# A helical minibinder against a Sphingomonas RelE/ParE family toxin

The binder covered a largely helical surface of a type II toxin-antitoxin system RelE/ParE family toxin from Sphingomonas, where aromatic and aliphatic side chains lay beside a group of acidic ones. All structures and binding outcomes described here were computed, not measured.

Target sequence: MGASGGDQAALAGRTRPVKVRWSARATADVQRLWLFAADRDIGLAERLEDELRQRAELLAAFPNMGRRISDNGHREISLVNLQCILRYRLADDVILIIRVHHARENRETP

Starting binder, 77 residues: ESEISKAFKDFVEQMAKILHKYAKSRGVKISLSTIKRLIEKVFKEVMKEVKEDDDFEGFFFLFKVFRRAFRIIRSMR

A model of the two together, with the target as the first chain:
């Protein structure tokens, strides 16, 4: 079963674990958001961390849950409690988090 | 490379400044340099606790370091 970017229902039935990795750009995105939140209220920063961890776990379980946003295989999920958008792609058995940005920020980088 | 090390040092500096502001708001008298040393000590302790190579990302590691340093400062009088 080598299909990637294909039928999400068929892929969701696989037993092989999916690993989640964060690109350098996504890491920088999260650091920036975290510092902004922590400067206002450390509790906000802690909630950001917890939500990101929970969403990464959810993505590992349901790699195709995000809506497809372009022909390049990128997907997005909304982190509604944080007003953030997480952009990722699935390659083989790895989810690569590409960007994390506030919903009011229009980030158009790959 | 030195740019990666500089970015890490800048992030730790900002974490220290945030903790310093928090400490001042709680009346805890602790210098920024002492907070940086605390962060370095906590960094080493967390490194000893994390031994596997699962899906863990480096910035989640740094958040664990921050949270522990924060709790130590929060417990001060």

Helices 1 and 3 of the binder formed most of the starting interface, meeting around the target's Trp34 and Ile42. At each step, a script mutated the incumbent, the best binder so far, and the variant was compared with it.

## Isoleucine 18 to valine, phenylalanine 60 to threonine, arginine 67 to tyrosine

Together these mutations were predicted to weaken binding. The binder shifted, carrying position 18 from target Ala38 and Ile42 to Ala28, Gln31 and Arg32. Thr60 only grazed target Arg53, where phenylalanine had also covered Trp22, Glu49 and Leu52. Tyr67 lay against target Trp34, forfeiting arginine's salt bridges to Glu49 and Asp50.

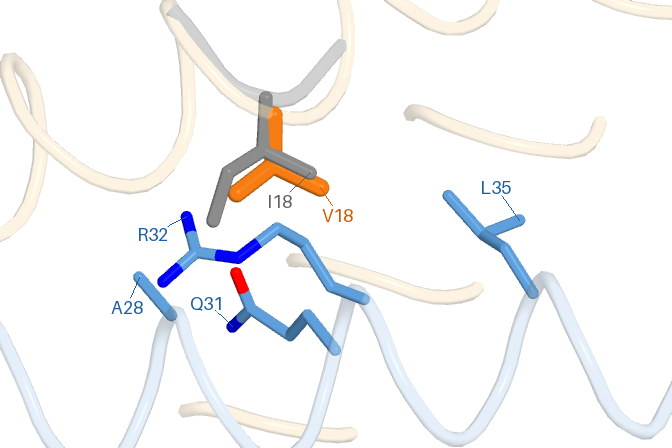
Isoleucine 18 to valine near target Ala28, Gln31, Arg32 and Leu35, with the old side chain gray (overlaid on the new pose), the new one orange and the target blue. These views use one predicted model apiece and draw its polar contacts as dashes; the discussion ignores those that don't recur across predictions.

## Isoleucine 18 to valine

Predicted affinity also decreased with this mutation alone. The shorter helix 1 side chain left target Ala38 and Ile42, and the displaced binder lost Phe11's contacts with target Trp34 and Leu35. Isoleucine's extra carbon probably helped hold the helix in register.

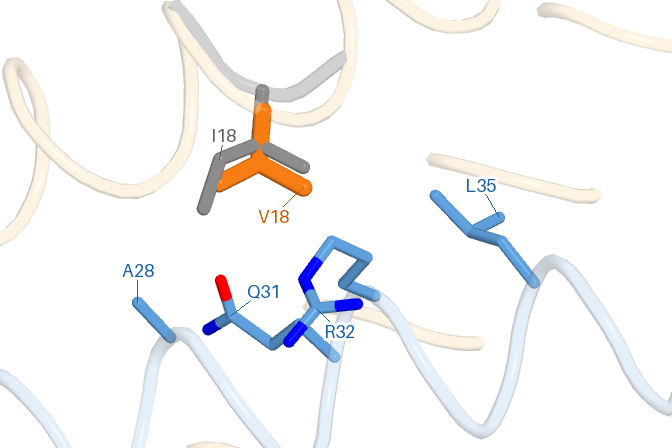
Isoleucine 18 to valine, overlaid near target Gln31, Arg32 and Leu35.

## Tyrosine 22 to phenylalanine, aspartate 55 to leucine, phenylalanine 63 to methionine

This combination lowered predicted affinity. Position 22 lost target Ile42, and loop position 55 lost its faint contact with target Lys19 and Val20. In helix 3, Met63 kept target Trp34 and Glu49 but not Val30. Any of these losses could have contributed.

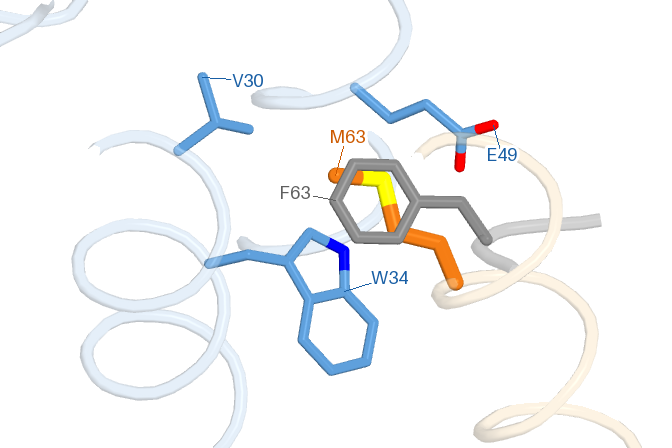
Phenylalanine 63 to methionine beside target Val30, Trp34 and Glu49.

## Glutamate 57 to aspartate

Shortening this loop residue was predicted to weaken binding. It no longer reached target Trp22, and the binder moved, pulling Phe11 and Gln14 off target Leu35. Since the charge was unchanged, length or backbone preference probably mattered.

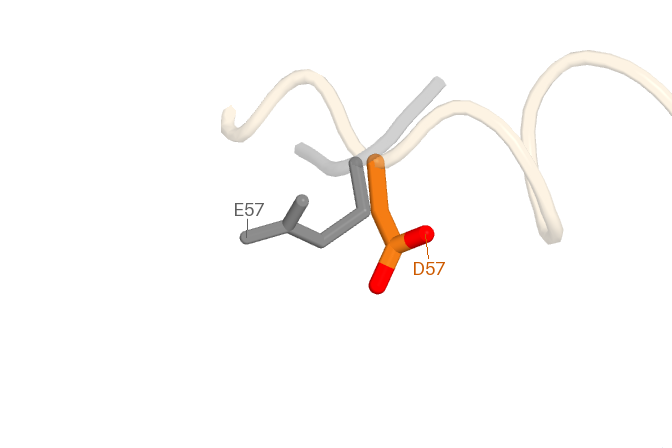
Glutamate 57 to aspartate, overlaid, with no target residue close enough to draw.

## Aspartate 55 to glutamine, glutamate 57 to isoleucine, phenylalanine 63 to arginine

Predicted affinity fell sharply. Gln55 only brushed the target's strand, and position 57 lost target Trp22. Arg63 formed salt bridges with target Glu49 and Asp50 but abandoned Val30 and Trp34, and the pose changed. The new charge pairs apparently could not offset the combined losses.

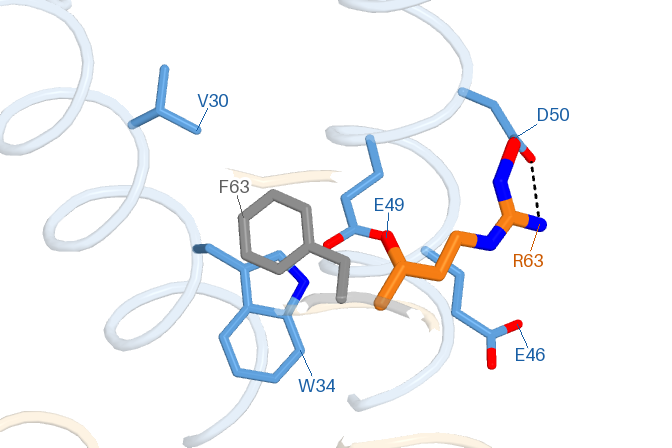
Phenylalanine 63 to arginine among target Val30, Trp34, Glu46, Glu49 and Asp50.

## Phenylalanine 70 to methionine

Methionine at this helix 3 position was predicted to weaken binding. Both side chains rested on target Ile42, so the contacts offered no explanation, although a rigid ring may have covered it better.

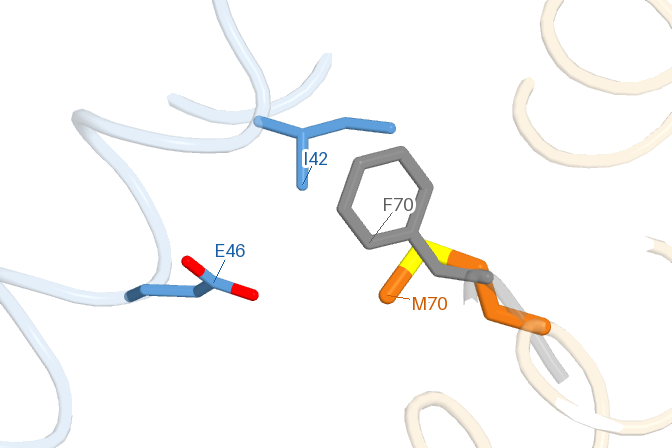
Phenylalanine 70 to methionine beside target Ile42 and Glu46.

## Glutamine 14 to lysine

Predicted affinity was essentially unchanged, and the starting design remained the incumbent. Both residues leaned from helix 1 onto target Leu35, presumably through their methylene groups, leaving the tip unimportant.

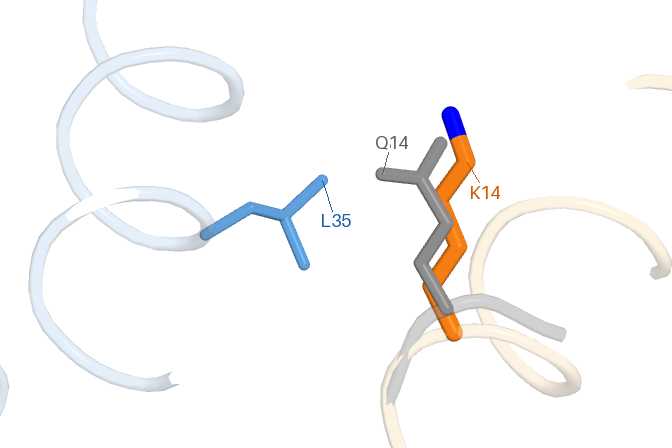
Glutamine 14 to lysine beside target Leu35.

## Threonine 34 to aspartate, phenylalanine 56 to aspartate, lysine 64 to serine

These mutations were predicted to strengthen binding, and the variant became the incumbent. Ser64 hydrogen-bonded to target Arg53, whereas lysine had only grazed Glu49. Loop residue 56, previously without steady contact, now brushed target Trp22, while position 34 in helix 2 stayed off the interface. Removing a positive charge near Arg53 may have helped, but no mutation was tested separately.

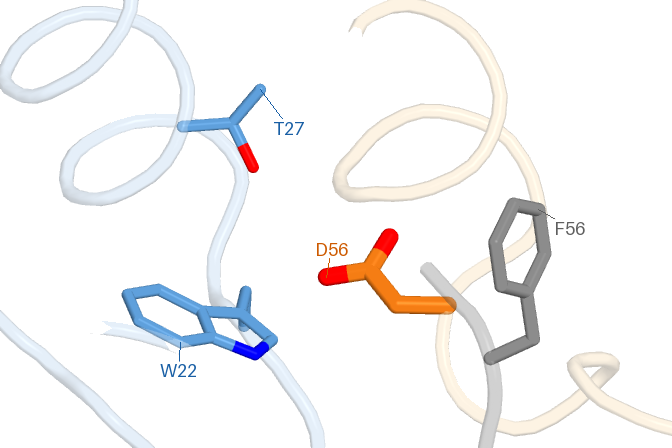
Phenylalanine 56 to aspartate near target Trp22 and Thr27.

## Valine 46 to methionine

Predicted affinity increased, and methionine was carried forward in the new incumbent. Neither side chain steadily touched the target, and binder Asp55 lost contact with target Lys19, so the interface did not explain the gain. Methionine's greater helix propensity may have steadied helix 2.

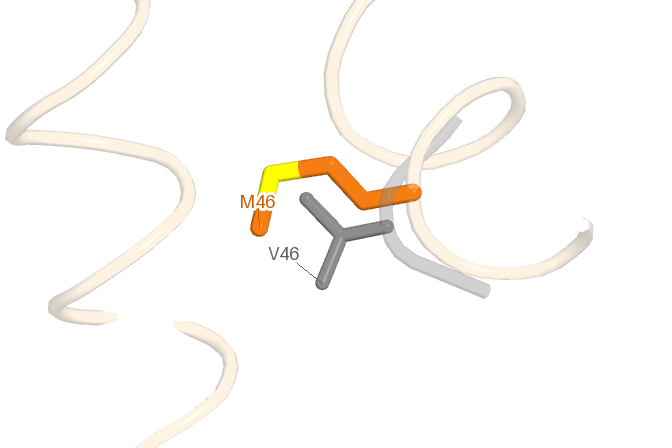
Valine 46 to methionine, with no target residue close enough to draw.

## Glutamine 14 to lysine, isoleucine 18 to valine, phenylalanine 63 to isoleucine

This set was predicted to weaken binding severely. No reliable bound arrangement emerged, so new contacts could not be assigned. Earlier single mutations cast more suspicion on Val18 than on Lys14, while Ile63 had not been tested alone.

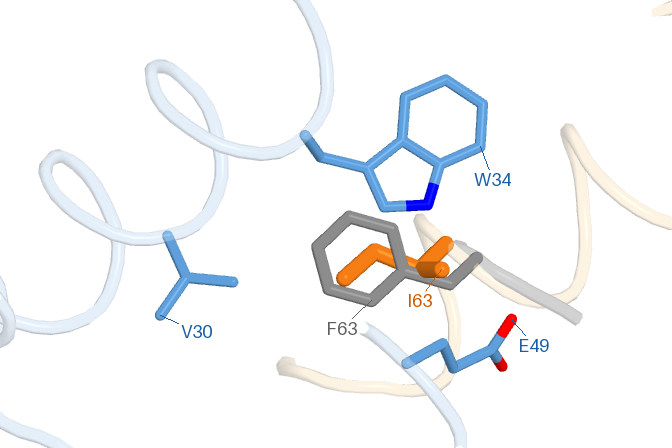
Phenylalanine 63 to isoleucine with target Val30, Trp34 and Glu49.

## Phenylalanine 59 to alanine

Truncating this helix 3 residue decreased predicted affinity. The ring had spanned target Trp22, Thr27 and Val30, but alanine reached only Thr27, probably leaving hydrophobic surface uncovered. Binder Arg67 also lost the contacts it had by then formed with target Glu46.

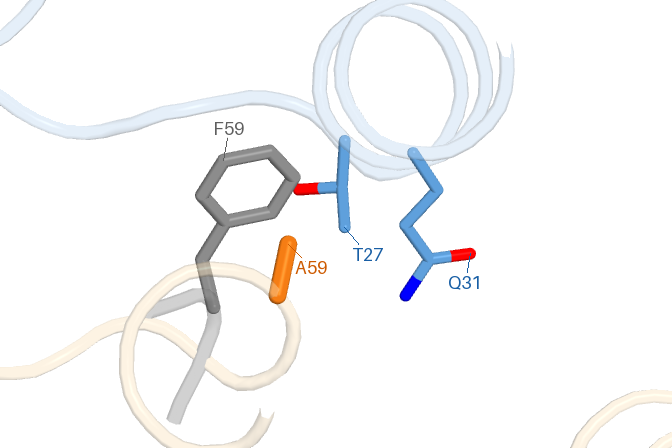
Phenylalanine 59 to alanine, overlaid near target Thr27 and Gln31.

## Phenylalanine 63 to isoleucine

On its own, this mutation caused a large decrease in predicted affinity. Isoleucine retained target Trp34 and Glu49 but missed Val30, and binder Phe59 lost target Trp22. Hydrophobicity evidently was not enough, perhaps because a branched side chain fitted poorly where a flat ring had lain.

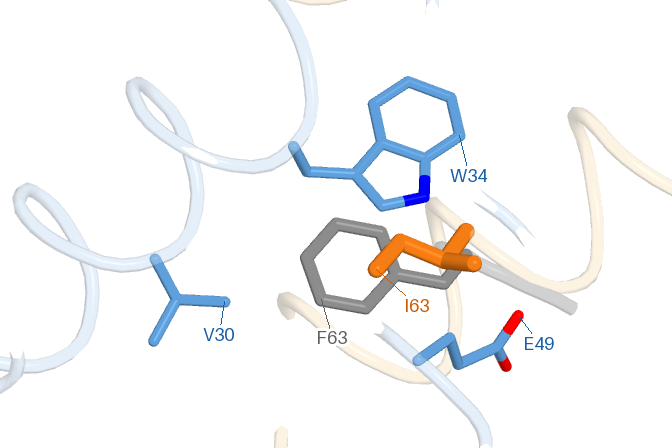
Phenylalanine 63 to isoleucine beside target Val30, Trp34 and Glu49.

## Phenylalanine 63 to tryptophan, phenylalanine 66 to leucine, phenylalanine 70 to methionine

The three helix 3 mutations were predicted to weaken binding greatly. Trp63 kept phenylalanine's partners and added target Gln31. However, Leu66 lost target Trp34 and Ile42, and Met70 kept Ile42 but lost Glu46. Tryptophan's own effect could not be separated from these losses.

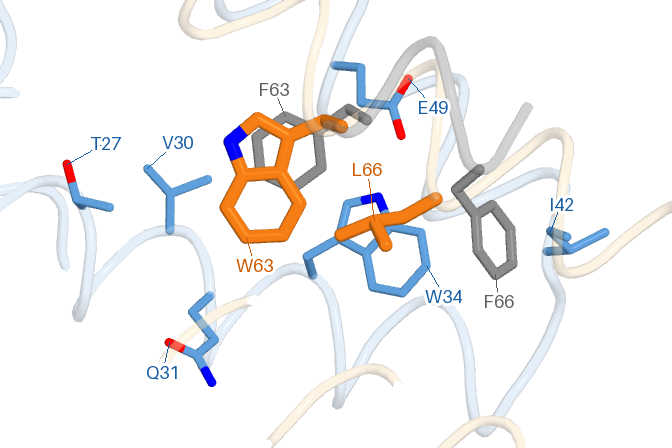
Phenylalanine 63 to tryptophan and phenylalanine 66 to leucine, with target Val30, Trp34, Ile42 and Glu49.

## Phenylalanine 63 to histidine

With histidine, predicted affinity decreased, though less than with isoleucine. The smaller, polar ring kept target Trp34 and Glu49 but missed Val30, and binder Arg67 lost its salt bridge to Glu49. A flat ring seemed to preserve part of the fit.

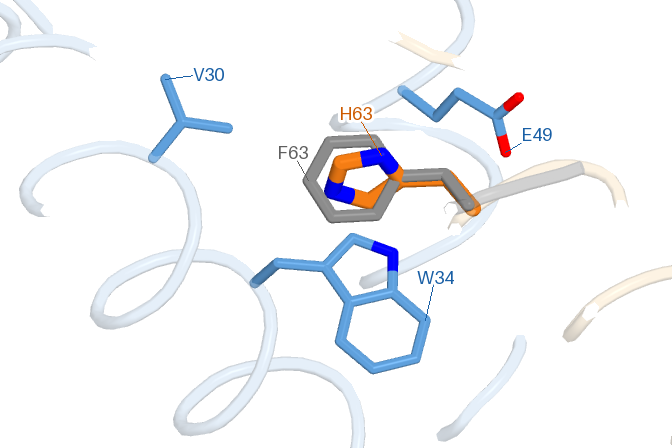
Phenylalanine 63 to histidine beside target Val30, Trp34 and Glu49.

## Alanine 7 to arginine

This helix 1 mutation left predicted affinity about level and was not retained. Alanine had made no steady contact and arginine merely skimmed target Ala24, consistent with a peripheral position.

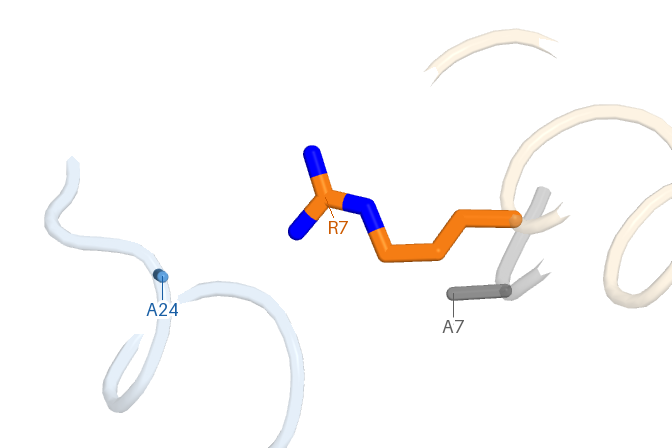
Alanine 7 to arginine near target Ala24.

## Phenylalanine 63 to histidine, phenylalanine 66 to tyrosine, arginine 67 to glutamine

A steep drop in predicted affinity followed. The binder shifted, His63 again missed target Val30, and Tyr66 traded target Ile42 for Gln31, hydrogen-bonding to its backbone. Neutral Gln67 hydrogen-bonded to target Glu49 but could not replace arginine's salt bridges to Glu46, Glu49 and Asp50, which probably deepened the loss.

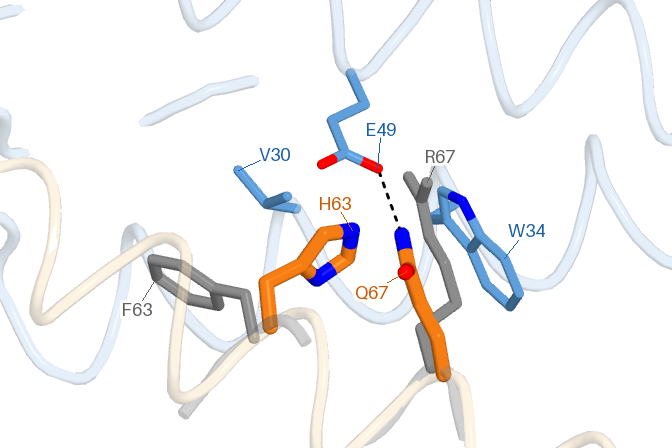
Arginine 67 to glutamine and phenylalanine 63 to histidine, overlaid near target Val30, Trp34 and Glu49.

## Methionine 15 to isoleucine, leucine 19 to methionine, lysine 21 to tyrosine

These helix 1 mutations were predicted to weaken binding substantially. Ile15 kept target Trp34 and added Leu35, but position 19 lost its slight contact with target Ile42, as did binder Ile18 and Phe66 their firmer ones. Tyr21 gave up lysine's salt bridge and backbone hydrogen bond to target Asp39, a plausible but unisolated cause.

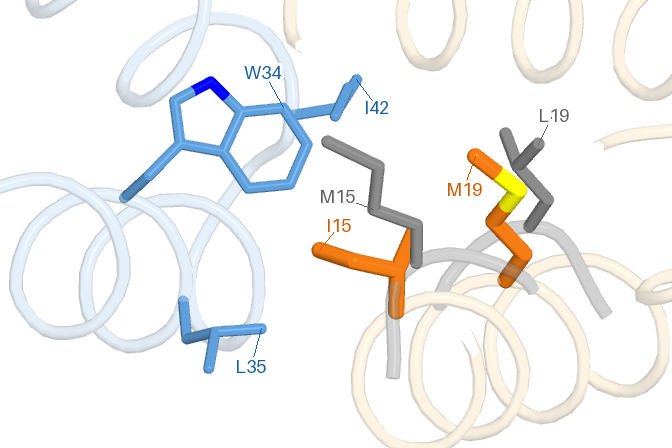
Methionine 15 to isoleucine and leucine 19 to methionine, with target Trp34, Leu35 and Ile42.

## The resulting design

The best binder carried Asp34, Met46, Asp56 and Ser64. Its predicted affinity was far above that of the starting design, and its interface was modelled with confidence.

Final sequence: ESEISKAFKDFVEQMAKILHKYAKSRGVKISLSDIKRLIEKVFKEMMKEVKEDDDDEGFFFLFSVFRRAFRIIRSMR

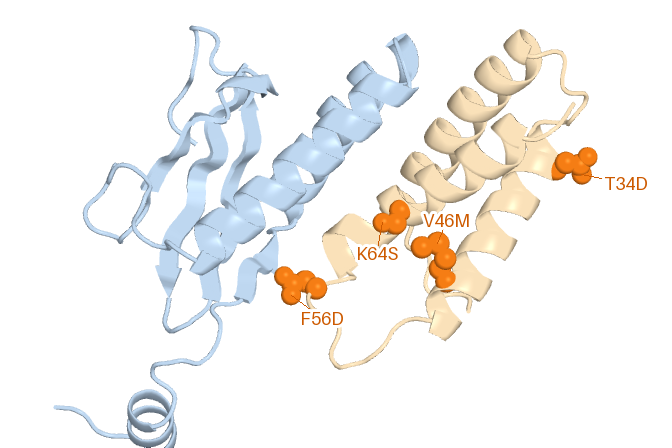
The final complex, with the target pale blue, the binder pale orange and side chains that differ from the start as orange spheres.

## What the target required

The predictions favored a broad aromatic face on binder helix 3: Phe59 and Phe60 around target Trp22, Phe63 across Val30 and Trp34, and Phe66 and Phe70 against Ile42. On helix 1, binder Phe11 and Met15 covered target Trp34, while Ile18 and Tyr22 met Ile42. Single mutations supported phenylalanine at 59, 63 and 70, isoleucine at 18 and glutamate at 57.

Positive side chains complemented the acidic border, with binder Lys21 at target Asp39, Arg67 at Glu46, Glu49 and Asp50, and Arg71 at Glu46. The mutations tried at binder positions 7 and 14 alone were tolerated, and the gains came from residues outside the hydrophobic center of the interface. The predictions argued against shrinking the central side chains, replacing Phe63 or, on the evidence of combined mutations only, removing the charge at 21 or 67.